# Side-chain swaps in a nanobody against YfcL

The target was the YfcL protein from Gammaproteobacteria.

Target sequence: MNMIQQYEEKLSCLIDQMVETASDDELFAGGYLRGHISLSAAECELNGIASIDVMKEAVDTSIAQAQSELTPADQLIVKDMWQQLQSRTSV

Starting nanobody, numbered sequentially rather than by an antibody scheme: EVQLLESGGGEVQPGGSLRLSCAASGFTISDYKMHWYRQAPGKQREWVSTIERSGSTEYASSVKGRFTISRDNAKNTLYLQMSSLRAEDTAVYYCAKHSYDPETKFIVTYWGQGTLVTVKP

Modelled complex:
């Protein structure tokens, strides 16, 4: 399992832990963010990228490009969750 | 089976009005957040409006004051009343329901087929 796949798996496990007792909004944010992480990891792998910092930038870009899909409240929840995940995985 | 069926699209002049409908089946519409989205030619699909389970409503800044989301729980139908229409409102309009899938842990979005709104220049 390459570094990108390992990082994605770590993020997925943390999302699962965070949403175990979560509200419906936090469940939505977790599932939404998982989709962006999965997309970004796949793009990194297709381009032969192994840098976790580049993957994080890809996730940031992916979320920013999709902001118009979300209500303002959901934008904040997703952004906060993504920041929390990055803090907990300290890479 | 969750199904969403939009109707009410058509051609209008600038400043005109249209009412879109979204007939829902396979679930009770008042139990969930319901959304309207739109996709203009060559653009990303964008959020337009939401009605919360409570009945509270939210709008994208580009449509606030001109569009009204509502629902009729007896008919299990979502509505979008559009007024003061502009050329930039030309798009295919979709109603949508976001659902968390506990098996895949992704969001599954149920979309209708869309209804075309054309505002003539």

All structures and binding outcomes described here were computed, not measured.

## Step 1: Y32N/R53K

With Y32N/R53K, the modelled complex seemed more tightly bound. Binder position 32, in CDR1, made no steady target contact as either tyrosine or asparagine. In CDR2, lysine kept the positive charge at 53 and the salt bridge to target D24. These contacts did not explain the gain, and neither swap could be credited alone. Both entered the parent sequence, the running best on which the next step was built.

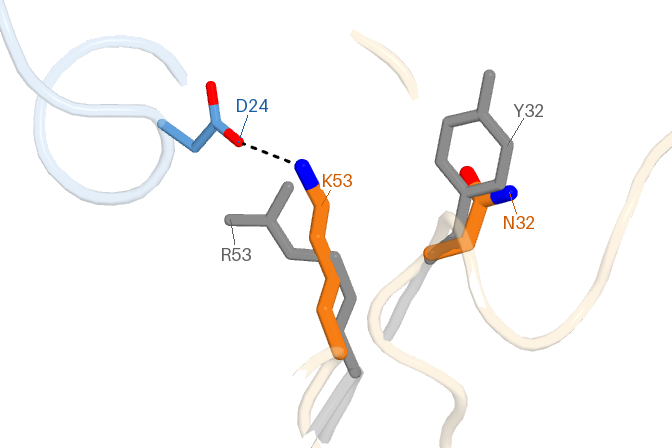
Close-up of Y32N/R53K, with old side chains in gray, new ones in orange and target D24 in blue. Throughout, dashed lines are the polar contacts of just the one model drawn; only those that persist from model to model count as bonds in the text.

## Step 2: F106W

The bottom line on F106W was poorer predicted binding. In CDR3, binder F106 lay against R34, G35 and S38 on a target helix, and tryptophan reached the same three residues. Its larger ring system gained no new partner and may have fitted that surface less comfortably. The parent sequence kept F106.

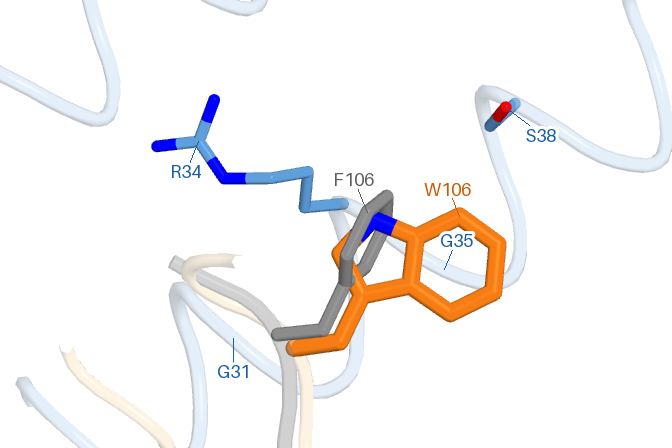
F106W shown with target G31, R34, G35 and S38.

## Step 3: T104D

With T104D in place, the nanobody was predicted to bind the target worse. This CDR3 position only grazed target R34 before and after the swap. Aspartate can pair with arginine, but no salt bridge formed here, and the contacts left the decline unexplained. T104 stayed.

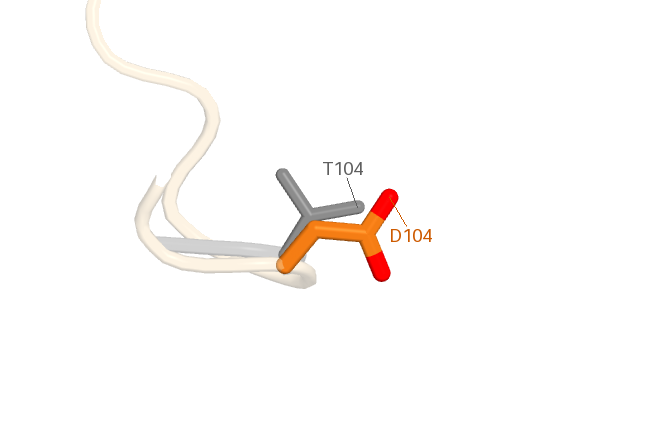
Close-up of T104D, with no target residue near enough to be drawn.

## Step 4: P102Y

The outcome of P102Y was a computed gain in binding. Proline at this CDR3 position had no lasting contact with the target, whereas tyrosine rested against target L27. An aromatic ring suits a leucine's nonpolar surface, so the added packing probably helped, although removing proline may also have relaxed the loop. Y102 joined the parent sequence.

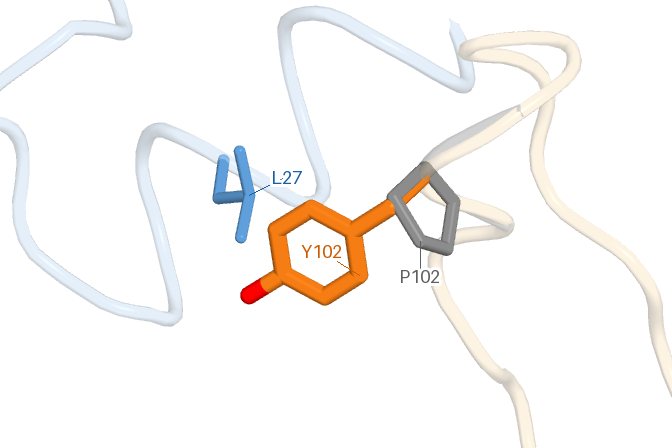
P102Y shown beside target L27.

## Step 5: Y100H/F106M

For the Y100H/F106M variant, predicted affinity declined sharply. Binder Y100, in CDR3, had covered target L27 and G31, but the smaller histidine reached only L27. Methionine at binder 106 kept target R34 and G35 while losing S38. Both swaps thus reduced coverage of the helix, and their shares of the loss could not be separated. Neither was kept.

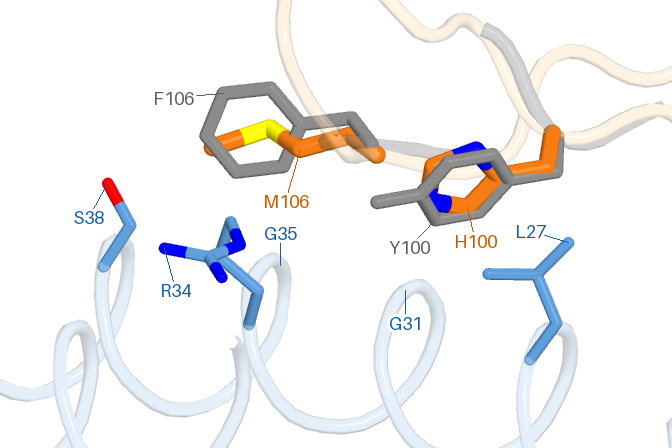
Y100H/F106M shown with target L27, G31, R34, G35 and S38.

## Step 6: H98L

H98L in the binder was expected to lower affinity for the target. Both side chains at this CDR3 position touched target F28, but leucine lacks a flat ring, which may have suited the phenylalanine better. Elsewhere, binder framework residue W47 lost its contact with target L70. The parent sequence retained H98.

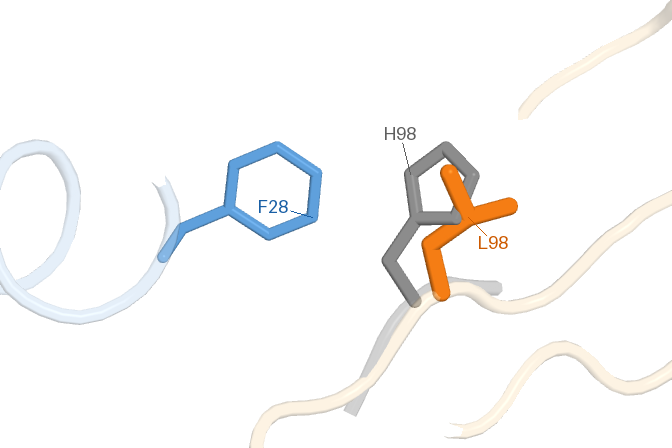
Close-up of H98L with target F28.

## Step 7: K105Q

With K105Q, the modelled complex seemed more loosely bound. Binder K105, in CDR3, had lain against target D16 and R34, forming a salt bridge to D16 and a backbone hydrogen bond to R34. Glutamine preserved both R34 interactions but offered D16 only a hydrogen bond. Possibly it still paid the cost of holding a long polar side chain in place, without a charge pair to compensate. The swap was dropped.

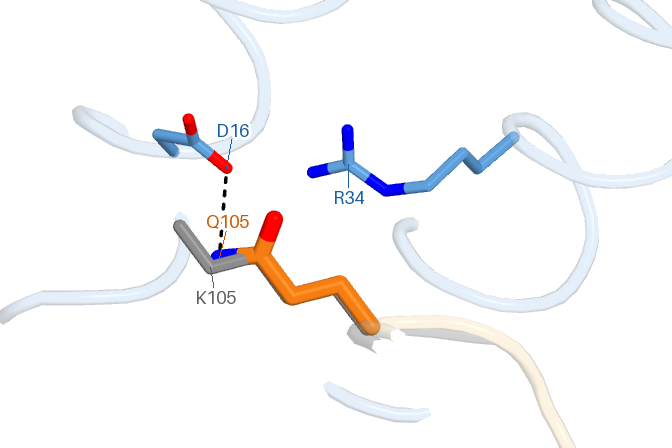
K105Q shown with target D16 and R34.

## Step 8: H98W

For H98W, the bottom line was essentially unchanged predicted binding. Tryptophan kept the contact with target F28 and extended to target Y32 and E69, while binder W47 again lost target L70. The gains and the loss may have offset each other. A larger aromatic residue was tolerated without clear benefit, so H98 remained.

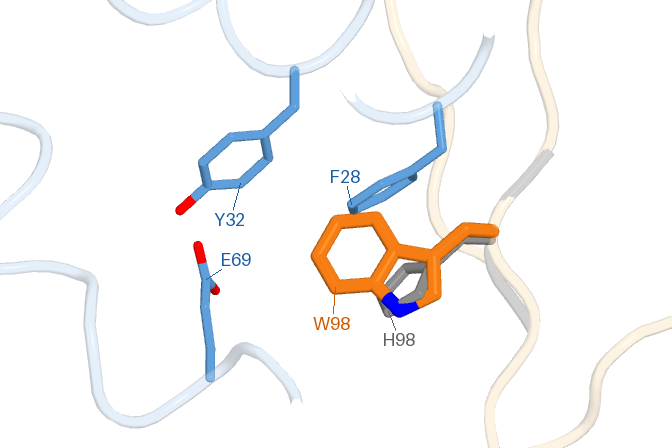
H98W shown with target F28, Y32 and E69.

## Step 9: Y100F/F106D

With Y100F/F106D in place, the nanobody was predicted to bind far worse. Phenylalanine, lacking the tyrosine hydroxyl, held target L27 but lost G31. Aspartate at binder 106 gave up all steady contact with target R34, G35 and S38, suggesting that a short charged group was a poor substitute for nonpolar bulk. Packing also disappeared between binder K105 and target R34, and between binder I107 and target Y32. The damage could not be assigned to one swap, and both were discarded.

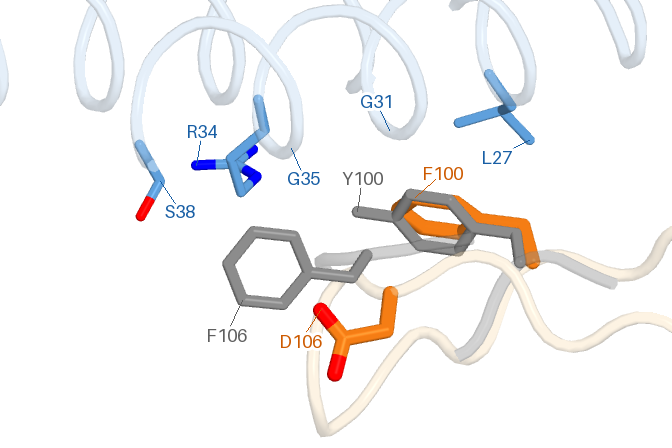
Y100F/F106D shown with target L27, G31, R34, G35 and S38.

## Step 10: Y102S

The outcome of Y102S was a loss in computed binding. The small, polar serine did not maintain tyrosine's contact with target L27. Since serine also lacks proline's backbone constraint, this suggested that the benefit in step 4 came from the tyrosine side chain itself. Y102 stayed in the parent sequence.

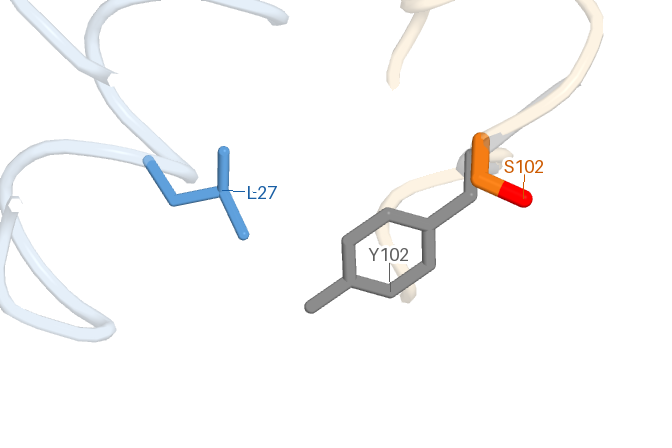
Close-up of Y102S with target L27.

## Step 11: K105G

For the K105G variant, predicted affinity improved. Glycine surrendered the salt bridge to target D16 and the packing against D16 and R34, keeping only the backbone hydrogen bond to R34. Elsewhere, binder W47 picked up contact with target E69.

The local contacts alone did not explain the improvement. One inference was that glycine let the loop settle more easily, with no side chain to accommodate, and that this outweighed the lost charge pair. Glutamine would have lost the pair without that relief. G105 was carried forward.

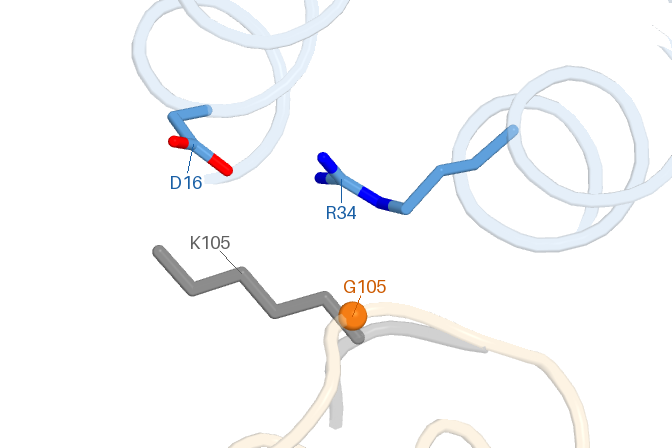
K105G shown with target D16 and R34.

## Step 12: T50A/F106L

T50A/F106L in the binder was expected to leave affinity about intact. Position 50, in CDR2, only brushed target T71 as either residue. Leucine at 106 kept target R34 but lost G35 and S38, and binder K33 lost its salt bridge to target D25. The contacts did not show why these losses were tolerated, and one swap may have masked the other. The parent sequence was unchanged.

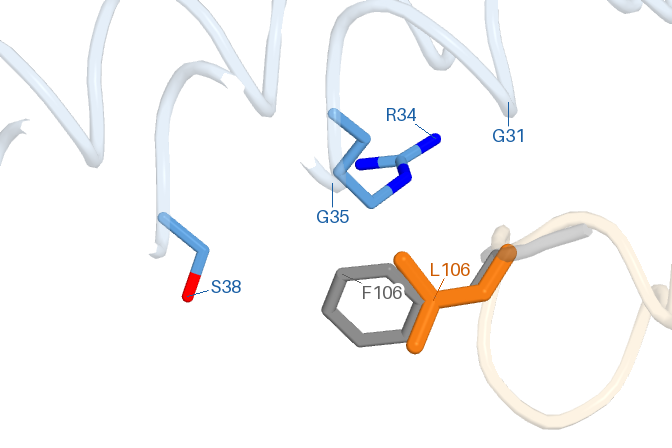
The F106L swap shown with target G31, R34, G35 and S38.

## Step 13: T104Y

With T104Y, the complex seemed more loosely bound in the prediction. Despite its size, tyrosine made only the same glancing contact with target R34 as threonine. Binder T50 gained packing against target T71, while binder framework residue Q44 lost a hydrogen bond to the backbone of target Q65. These changes hinted at a small shift in how the nanobody sat, without establishing a cause. T104 was retained.

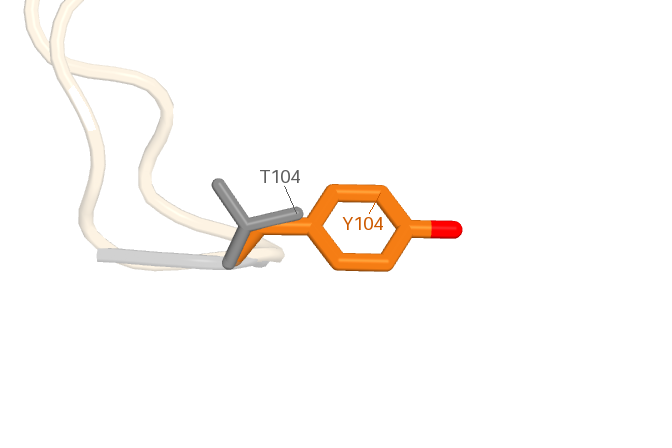
Close-up of T104Y, where no target residue lies close enough to appear.

## Step 14: F106I

The bottom line on F106I was weaker computed binding. Isoleucine touched target R34 but no longer reached G35 or S38. Leucine had shown the same reduced footprint without a net penalty, so lost contacts were an incomplete explanation. Isoleucine's branching near the backbone may have fitted less well, or T50A may have compensated in step 12. F106 stayed.

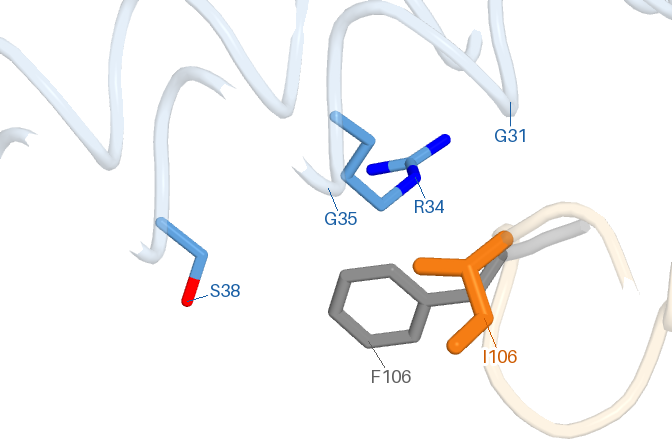
F106I shown with target G31, R34, G35 and S38.

## Step 15: Y102S/G105Y

With Y102S/G105Y in place, the nanobody was expected to bind far worse. It could not be placed reliably on the target, so no new contacts could be read. In the parent sequence, Y102 had covered target L27 and G105 had hydrogen-bonded through its backbone to target R34. Y102S alone had cost less in an earlier parent, suggesting that bulk at 105 added to the harm, though G105Y was not tested alone. Neither swap was adopted.

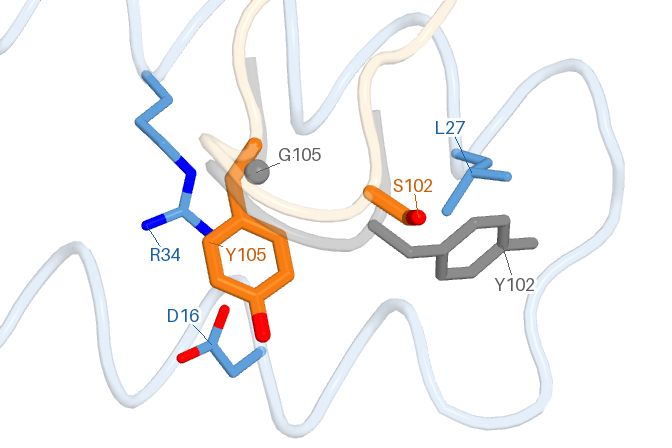
Y102S/G105Y shown with target D16, L27 and R34.

## Step 16: Y100H/G105N

The outcome of Y100H/G105N was a large loss in predicted binding. Histidine again kept target L27 and lost G31. Asparagine preserved the backbone hydrogen bond to target R34 and added packing against it, but removed glycine's flexibility. The resemblance to step 5 cast suspicion on Y100H, although neither step isolated it. The pair was rejected.

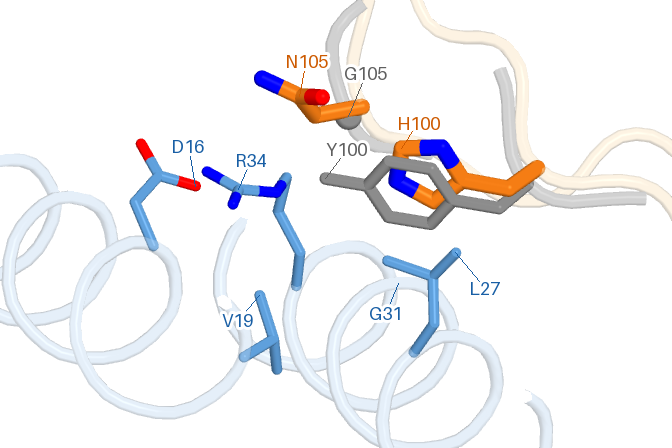
Y100H/G105N shown with target D16, V19, L27, G31 and R34.

## Step 17: Y100W

For the Y100W variant, computed affinity fell steeply. Tryptophan contacted target V19 and L27 instead of L27 and G31, and binder Y102 lost its own hold on L27. Glycine leaves a shallow hollow on a helix, and tyrosine plausibly fitted the one at target G31, whereas the wider ring sat differently and disturbed Y102. This single swap showed that position 100 was sensitive in itself. Y100 remained.

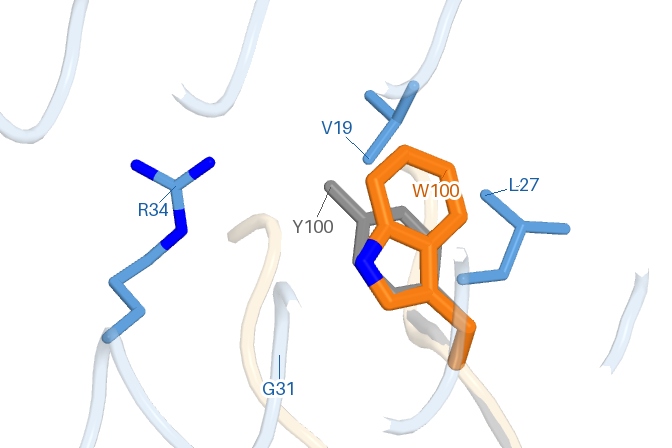
Y100W shown with target V19, L27, G31 and R34.

## Step 18: H98V

H98V in the binder was expected to reduce affinity. Valine still touched target F28, but binder Q44 lost its hydrogen bond to the backbone of target Q65. Both aliphatic replacements at 98 had now fared worse while tryptophan had held level, consistent with a preference for an aromatic ring beside target F28. The swap was not kept.

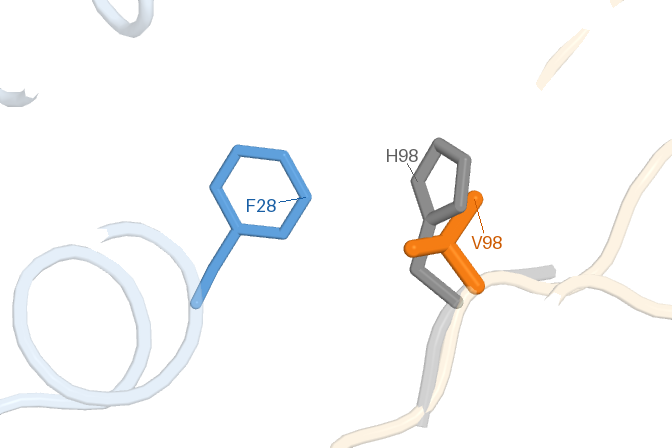
Close-up of H98V with target F28.

## The final design: Y32N/R53K/P102Y/K105G

The best design overall was the parent sequence established in step 11. Its predicted binding was far better than that of the starting nanobody, and its interface was modelled with confidence.

Final sequence: EVQLLESGGGEVQPGGSLRLSCAASGFTISDNKMHWYRQAPGKQREWVSTIEKSGSTEYASSVKGRFTISRDNAKNTLYLQMSSLRAEDTAVYYCAKHSYDYETGFIVTYWGQGTLVTVKP

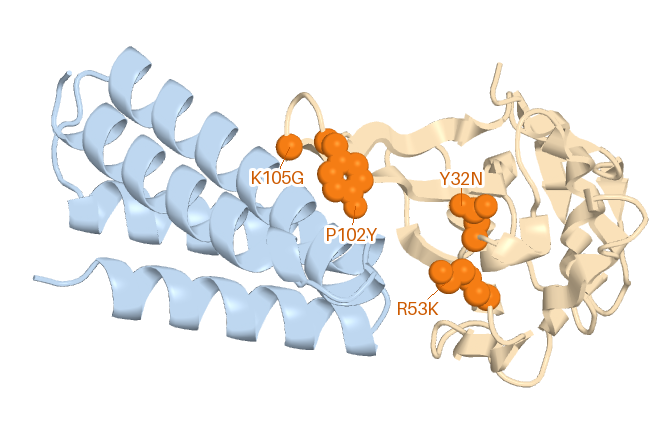
The whole final complex, with the target in pale blue, the binder in pale orange and the side chains that differ from the start as orange spheres.

## What YfcL wanted from a binder

The predictions favored a CDR3 that laid well-fitted, mostly aromatic side chains along the target helix from L27 to S38. They preferred a ring at binder 98 against target F28, tyrosine at 100 across target L27 and G31, and tyrosine at 102 against L27. At binder 106, nothing tried surpassed phenylalanine over target R34, G35 and S38, although leucine was tolerated alongside T50A. Glycine did best at 105, where the backbone supplied the hydrogen bond to target R34. Binder I107, never varied, added nonpolar contact with target F28, G31 and Y32.

Around this core, positive binder residues met acidic target residues: K33 paired with D25 and D74, and K53 with D24. Binder E52 sat near the like charge of target D25, a possible liability that went untested. In the binder framework, Y37, Q44 and W47 hydrogen-bonded to the backbones of target E69, Q65 and S68, respectively, and W47 lay across target E69 to P72. These framework positions were never swapped, so their side-chain preferences remained unknown.

The predictions disfavored leucine or valine at binder 98, tryptophan at 100, serine at 102, aspartate or tyrosine at 104, glutamine at 105, and tryptophan or isoleucine at 106. Every variant that replaced Y100, alone or in a pair, fared far worse. Overall, they favored side chains that matched the shape of the helix, and extra bulk or extra contacts did not reliably improve predicted binding.